An alanine on a loop of signal peptidase I offers a partner little more than a methyl group, yet two helices of an 83-residue minibinder gather around it. This enzyme, which removes signal peptides from exported proteins, is the target. Every structure and every effect on binding described here comes from a computational prediction, and none is measured.

Target sequence: MEITPVKMLDLPQIMAIEKSGFSEAEAGSEAAYRERIEKLADTFLVARDGAVVLGFIVGPAVGARYIEDEMFVETPTNLPRGGHQLVFTLAVSPLARHQQIGSQLLTALAEKAQADGRTSMALTCLERLIPFYERNGFINQGVANSEHAGENWYNLEKVWD

Starting binder sequence: MEDYYLRMIAEGLRSVSREEAEEHLRETKAYFERVIREAEGDPELREALEELRERLVRLGVIPKEKASNLEGFKYAFRKFISQ

Computed backbone of the complex, before any changes:
Amino acid sequence: MEITPVKMLDLPQIMAIEKSGFSEAEAGSEAAYRERIEKLADTFLVARDGAVVLGFIVGPAVGARYIEDEMFVETPTNLPRGGHQLVFTLAVSPLARHQQIGSQLLTALAEKAQADGRTSMALTCLERLIPFYERNGFINQGVANSEHAGENWYNLEKVWD
Amino acid sequence: MEDYYLRMIAEGLRSVSREEAEEHLRETKAYFERVIREAEGDPELREALEELRERLVRLGVIPKEKASNLEGFKYAFRKFISQ
């Protein structure tokens, strides 16, 4: 298993993973993911076994410290250096869940963010996922002022030093 | 299950240039060497491999005349990924 930057040829497998983890209403569209591959390539990482995609992590590197709703309407352009790393999606193939791919993808993106001078990494997650992100060095920052299906979403943040 | 992934890989190649496809195939050559070997005893995987062959011919990665049958494809592909 290795972690590499995304390639456009990965798109069919990325869509298969996305659809396996989310309802049709929640899953990002193929057009959205094509745009993310084009605009966020530097911060879009794929865990793979040769040509087989096992999981992926994607998000923009921006001046904002936390995710904002307009970022899902218009995909931000990555800062070349500095700023904050955000995570839009972390997804793992059901066929690879026993390999700790999610933790490895988080580590790889955090290492790249540090190398690029970013000062933090942030995301939102449902309450049940907080323990997973805490084990990966994130700190719960509280409710993200958003509800989906009657559930609260939480801001999680990892700061290095 | 491998045939499913091979079909998605072939579909992904539709969205890239010949040069991008060639680079990817060389970077992942161990995977394709294994899949070609496994197709010897797996009809579904062999069918998926035929789809990949057709895609590679369309992209110009492998000449049609050298890949006109499965054995010719195997030789042409192995030569390509050995470079």

That alanine is the target's Ala51, which initially meets binder residues Ile9, His24, Thr28, Tyr31 and Phe32. Each step mutates the working design, meaning the best binder so far, and is judged against it. Mutated residues always belong to the binder.

## Step 1: Tyr4, Ile9 and Tyr31

Do Tyr4→Arg, Ile9→His and Tyr31→Leu leave binding unchanged? No, predicted binding falls sharply.

Beforehand, Tyr4 grazes target Ala16, Ile9 rests on target Ala51, and Tyr31 covers target Ala51 and Val52. The variant has no reliable bound arrangement. A polar histidine and a smaller leucine may suit this nonpolar patch poorly, but the three effects cannot be separated.

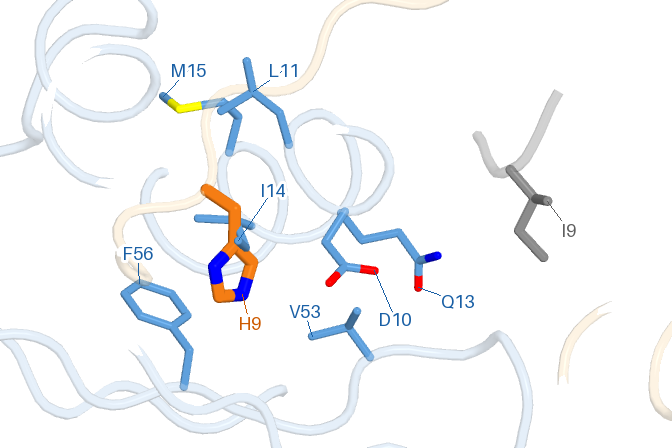
Ile9→His overlaid on the earlier pose near target Gln13, Ile14 and Val53, with the old side chain gray, the new one orange and target residues blue. Only one of the repeated predictions is pictured each time, with dashes for its possible hydrogen bonds; the text counts only contacts that most of the models share.

## Step 2: Ser15

Is Ser15→Ala expected to increase affinity for the target? No, a large decrease is expected.

Ser15, in helix 1, only brushes target Met8, Leu9 and Arg34, yet with alanine the binder cannot be placed confidently. The hydroxyl might support the end of the helix; such light contacts do not explain the loss.

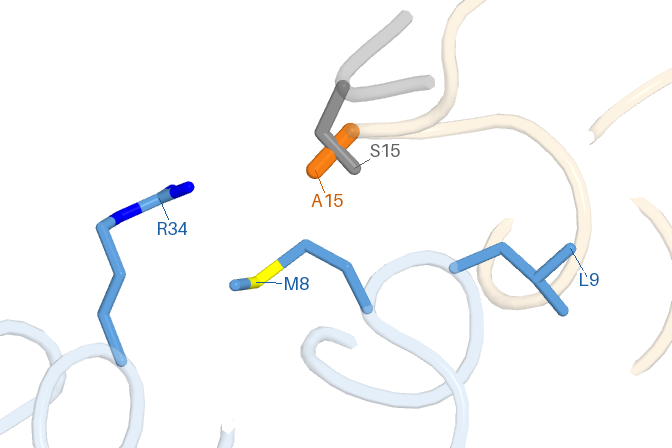
Ser15→Ala overlaid on the earlier pose, with target Met8, Leu9 and Arg34.

## Step 3: Ile9

Does Ile9→Val favour or disfavour binding? It is predicted to disfavour binding strongly.

Ile9 reaches from helix 1 to target Ala51. Valine is also branched and nonpolar but is a carbon shorter, and no dependable complex emerges. Reach probably matters against a partner as small as alanine.

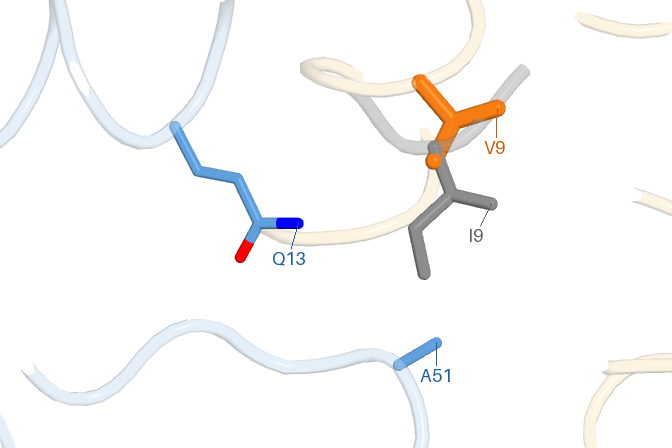
Ile9→Val beside target Gln13 and Ala51.

## Step 4: Met1, Val16 and Tyr31

How do Met1→Leu, Val16→Phe and Tyr31→Val affect the bound state? The modelled bound state is greatly destabilised.

In the working design, Met1 lies against target Leu95, Val16 against target Leu9, and Tyr31 against target Ala51 and Val52. The variant's placement is uncertain. All the replacements are hydrophobic, which suggests that greasiness cannot substitute for shape, though no single mutation can be blamed.

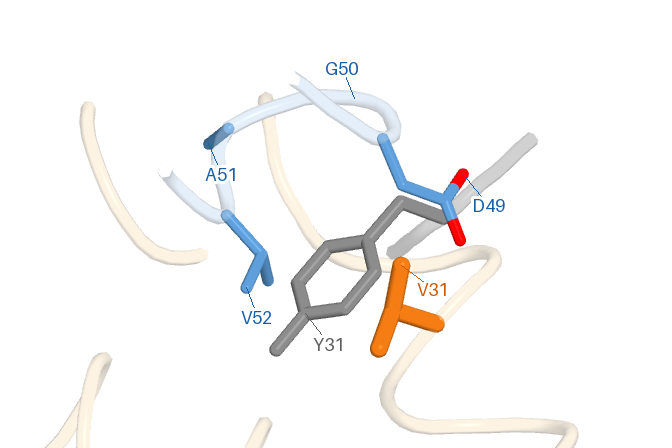
Tyr31→Val beside target Asp49, Gly50, Ala51 and Val52.

## Step 5: Gly12, Leu13 and Val16

Is the combination of Gly12→Ile, Leu13→Phe and Val16→Leu beneficial, detrimental or neutral? It is computed to be highly detrimental.

Gly12 and Leu13 in helix 1 skim target Leu9, Gly12 also skims target Pro12, and Val16 presses on that leucine from the following loop. Every replacement is larger, so crowding may be why no convincing complex forms.

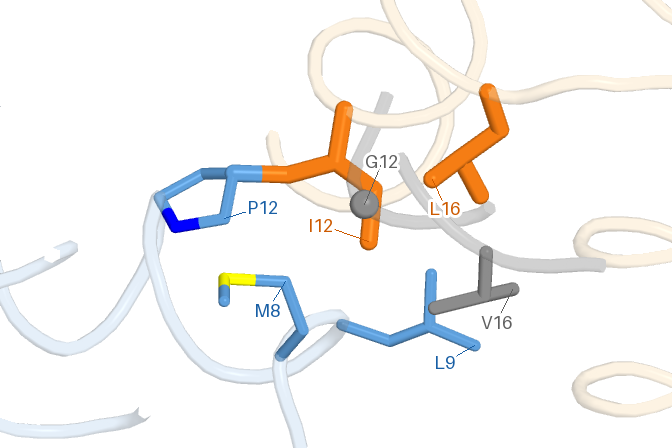
Gly12→Ile and Val16→Leu beside target Met8, Leu9 and Pro12.

## Step 6: Glu2

Is the Glu2→Asn variant predicted to be the better binder? Yes, and it becomes the working design.

Glu2, at the start of helix 1, lightly touches target Val52. Asn2 makes no lasting target contact, and binder Tyr5 loses its packing on target Leu95. These contacts do not account for the gain.

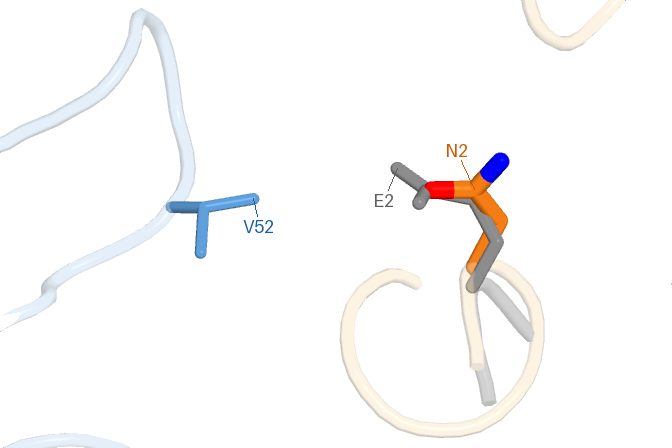
Glu2→Asn near target Val52.

## Step 7: Tyr5, Met8 and Glu11

Is binding unchanged by Tyr5→Asp, Met8→Tyr and Glu11→Asp? No, computed binding drops steeply.

Along helix 1, Tyr5 sits on target Val52, Met8 on target Pro12 and Gln13, and Glu11 on target Pro12. The variant finds no trustworthy position. A charge beside valine, a rigid ring replacing a flexible chain, or a shortened acid could each contribute.

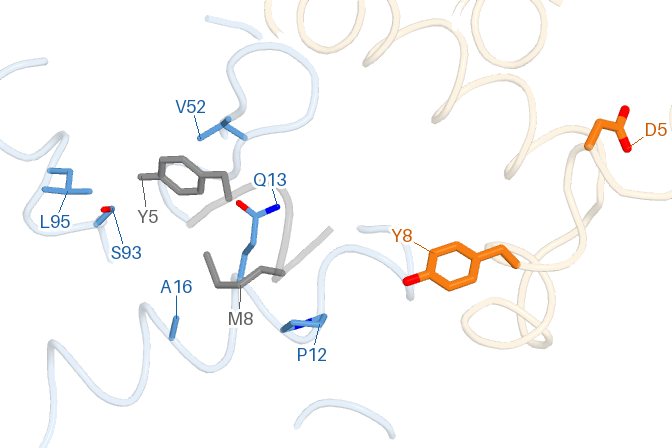
Met8→Tyr and Tyr5→Asp overlaid on the earlier pose, with target Pro12, Gln13, Val52 and Leu95.

## Step 8: Met8

Should Met8→Val raise affinity? No, affinity is expected to be much lower.

The binder's Met8 stretches across target Pro12 and Gln13, and with valine the docking becomes unreliable. Valine is short, branches close to the backbone and is less comfortable in a helix, so it probably cannot follow that surface as methionine does.

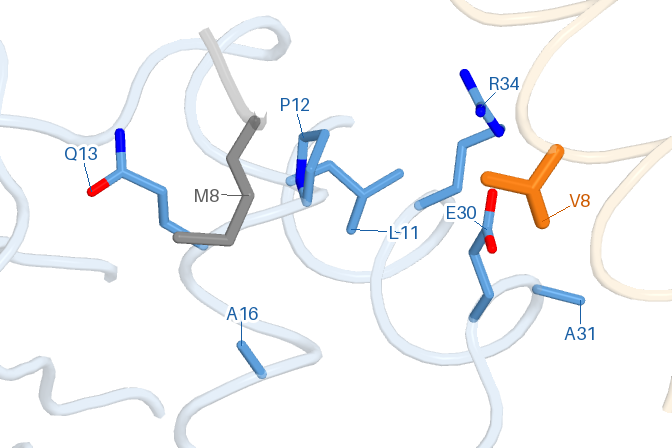
Met8→Val overlaid on the earlier pose, with target Pro12, Gln13 and Ala16.

## Step 9: Glu27

Does Glu27→Tyr work for or against binding? The prediction is heavily against.

Glu27, in helix 2, forms a salt bridge with target Lys7. Tyrosine has no negative charge to offer, and the variant lacks a well-defined binding mode. Losing the charge pair is a likely cause, although the ring's bulk may contribute.

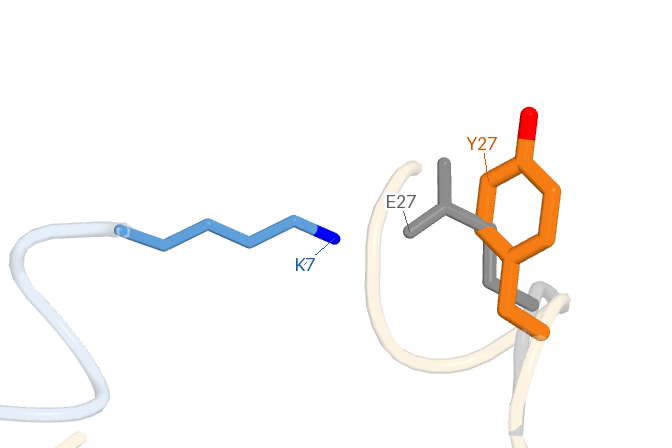
Glu27→Tyr overlaid on the earlier pose, with target Lys7.

## Step 10: Glu11, Gly12 and Thr28

What do Glu11→Trp, Gly12→Ala and Thr28→Leu do to the bound state? They are predicted to destabilise it severely.

Glu11 leans on target Pro12, Gly12 grazes target Leu9 and Pro12, and Thr28 fits against target Gly50 and Ala51. With all three enlarged, no credible complex appears. As in step 5, added bulk may prevent a close approach, but glycine's own role is not isolated.

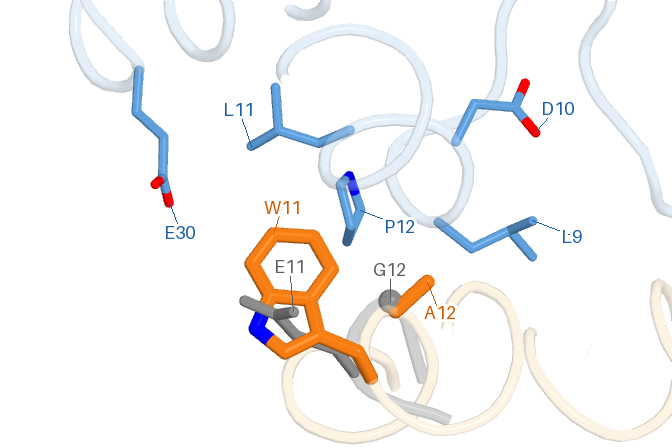
Glu11→Trp and Gly12→Ala overlaid on the earlier pose, with target Leu9, Asp10 and Pro12.

## Step 11: Tyr31

Which label fits Tyr31→Trp: beneficial, detrimental or neutral? It is predicted to be beneficial, and Trp31 joins Asn2 in the working design.

Tyr31, in helix 2, covers target Ala51 and Val52. Tryptophan keeps both and extends to target Gly50. Its broader ring plausibly suits a loop where small residues leave the backbone accessible.

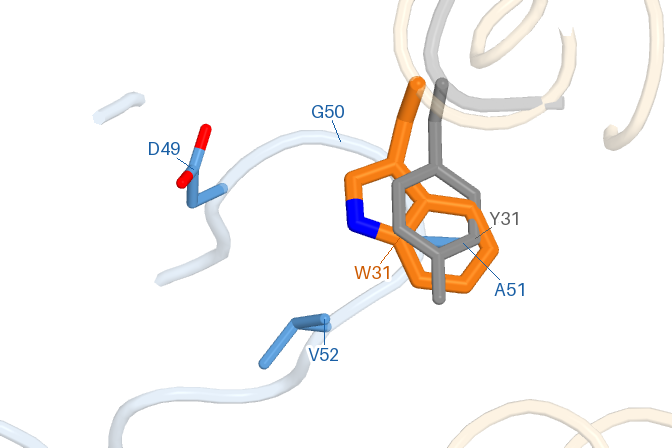
Tyr31→Trp beside target Asp49, Gly50, Ala51 and Val52.

## Step 12: His24, Phe77 and Ile81

Is the variant with His24→Phe, Phe77→Leu and Ile81→Met predicted to bind better? Yes, and all three mutations enter the working design.

By this stage His24, in helix 2, packs only against target Leu9. Phe24 adds target Lys7 and Ala51, while binder Trp31 gives up its packing on target Gly50. Positions 77 and 81, in helix 4, have no persistent target contact before or after. Better nonpolar packing by Phe24 is a reasonable guess, but the helix 4 mutations could also act through the fold.

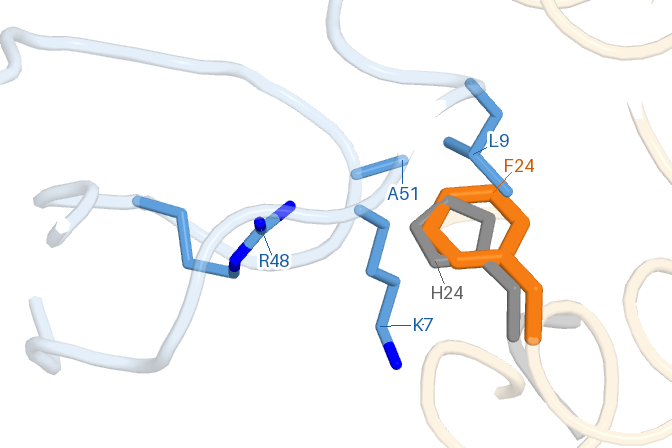
His24→Phe beside target Lys7, Leu9, Arg48 and Ala51.

## Step 13: Glu27

Does Glu27→Ser leave binding as it is? No, modelled binding goes far down.

The salt bridge to target Lys7 disappears, and serine makes no stable contact in its place. Since small serine and large tyrosine both fare badly, the missing charge is a better explanation than crowding.

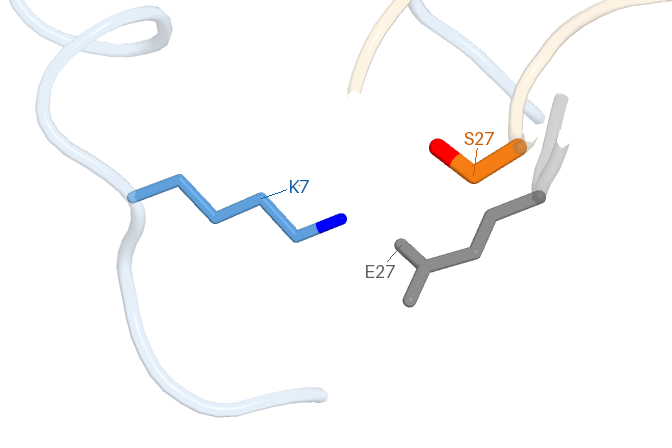
Glu27→Ser beside target Lys7.

## Step 14: Met8, Glu27 and Arg34

Are Met8→Val, Glu27→Leu and Arg34→Leu expected to increase affinity? No, a major decrease is expected.

Position 8 trades target Pro12 and Gln13 for target Ala16. Leu27 cannot bridge to target Lys7 and merely brushes target Leu9 and Ala51, while position 34 loses its faint contact with target Asp49. The binder shifts, taking Ile9 off target Ala51 and Glu11 off target Pro12. This agrees with steps 8, 9 and 13, without revealing each mutation's share.

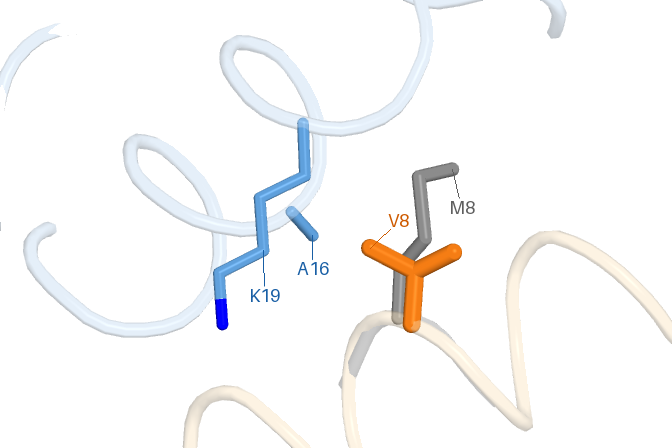
Met8→Val with the old binder overlaid on the new pose, near target Ala16 and Lys19.

## Step 15: Arg58

Does Arg58→Glu favour or disfavour binding? It is predicted to do neither appreciably, so the working design keeps Arg58.

Neither side chain at this helix 3 position holds a contact with the target, which probably explains why even a charge reversal is tolerated.

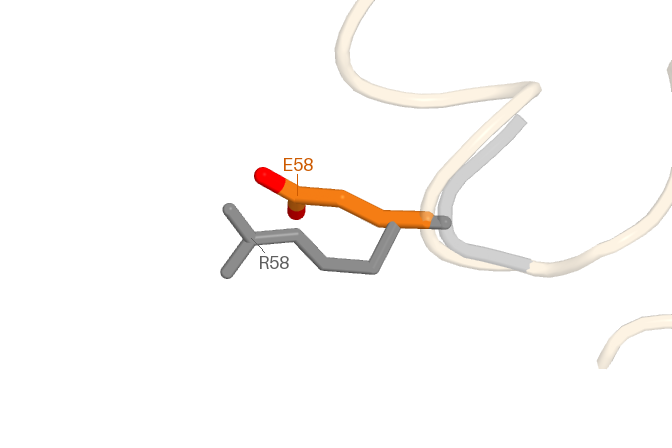
Arg58→Glu, with no target residue close enough to be drawn.

## Step 16: Arg34

How would you characterise the impact of Arg34→Tyr on the bound state? The computed complex is strongly destabilised.

Arg34, in helix 2, only just reaches target Asp49, yet the tyrosine variant cannot be docked with confidence. Opposite charges can attract without close packing, so lost electrostatics may be responsible, though so slight a contact is thin evidence.

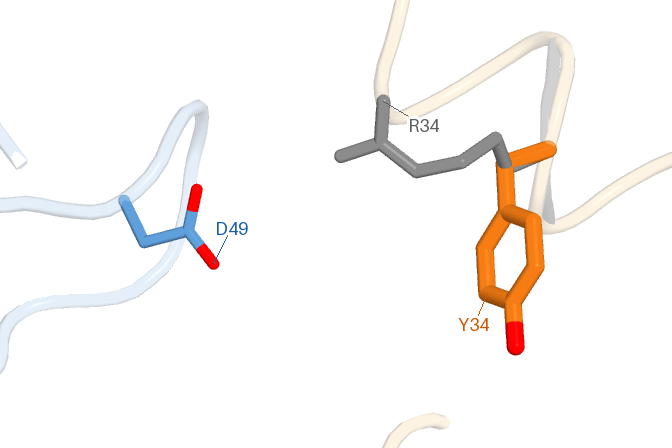
Arg34→Tyr overlaid on the earlier pose, with target Asp49.

## Step 17: Glu11

Would you call Glu11→Met beneficial, detrimental or neutral? It is predicted to be very detrimental.

Methionine rests on target Pro12 as glutamate does, and binder Met1 even regains its packing on target Leu95. The contacts leave the loss unexplained, although glutamate's charge may matter in ways that packing does not reveal.

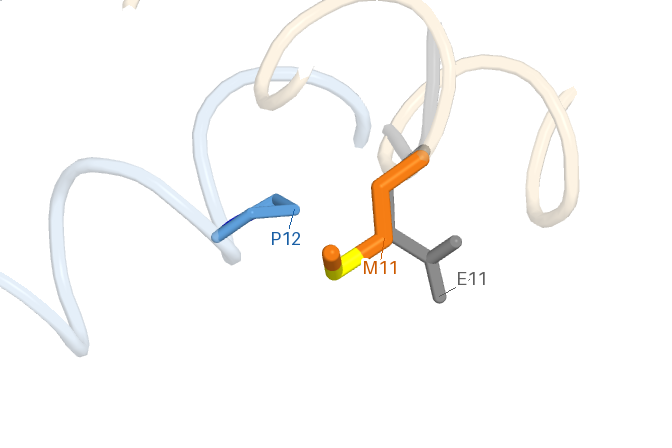
Glu11→Met beside target Pro12.

## Step 18: Tyr5, Glu11 and Glu27

Do Tyr5→His, Glu11→Pro and Glu27→Tyr give the better binder? No, it is predicted to be far worse.

The original residues meet target Val52, Pro12 and Lys7, respectively, and the variant has no reliable placement. Glu27→Tyr is already damaging alone in step 9. Proline may additionally distort helix 1, and histidine may cover the target's valine less well.

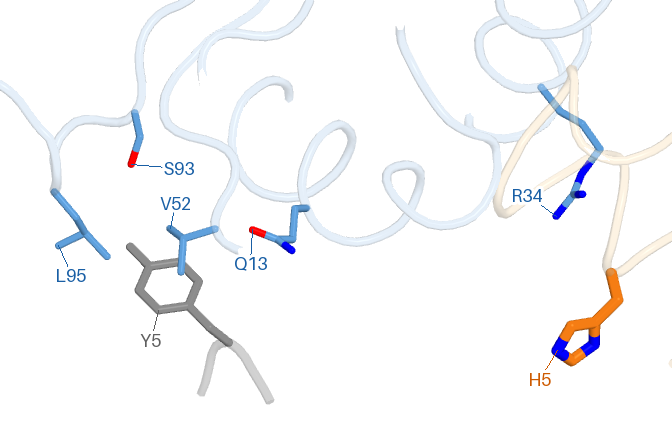
Tyr5→His overlaid on the earlier pose, with target Gln13, Val52 and Leu95.

## The resulting design

The best design overall comes from step 12 and carries Glu2→Asn, His24→Phe, Tyr31→Trp, Phe77→Leu and Ile81→Met. It is predicted to bind far better than the starting design, with a confidently modelled interface.

Final binder sequence: MNDYYLRMIAEGLRSVSREEAEEFLRETKAWFERVIREAEGDPELREALEELRERLVRLGVIPKEKASNLEGFKYALRKFMSQ

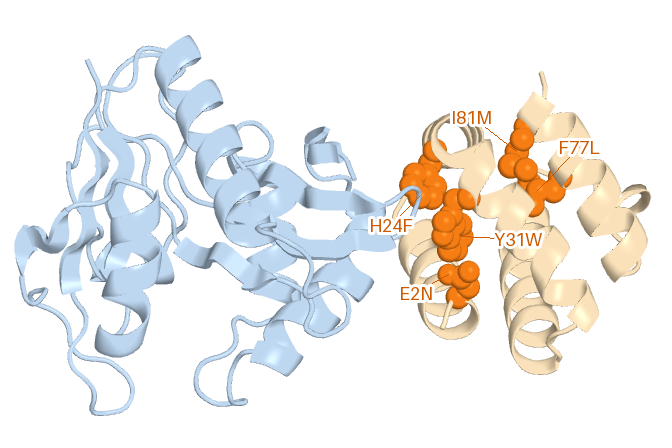
The whole final complex, with the target pale blue, the binder pale orange and side chains that differ from the start as orange spheres.

## What the target wants

The predictions favour a closely fitted, largely nonpolar surface around target Ala51, supplied by binder Ile9, Phe24, Thr28, Trp31 and Phe32. Position 9 does better with isoleucine than with shorter valine, and position 31 with tryptophan than with tyrosine. Phenylalanine at 24 is supported only as part of a combination. On the flanks, binder Tyr5 covers target Val52, binder Val16 meets target Leu9, and the binder's long, flexible Met8 spans target Pro12 and Gln13.

They also favour an acid at binder position 27 to pair with target Lys7, and keeping binder Glu11, Ser15 and Arg34, whose modest contacts understate their predicted importance. Asparagine is preferred to glutamate at position 2, for no evident reason. The changes to avoid are shortening binder residues 8 or 9, neutralising residues 11, 27 or 34 and, on the weaker evidence of combined mutations, adding bulk around the binder's Gly12 and Val16.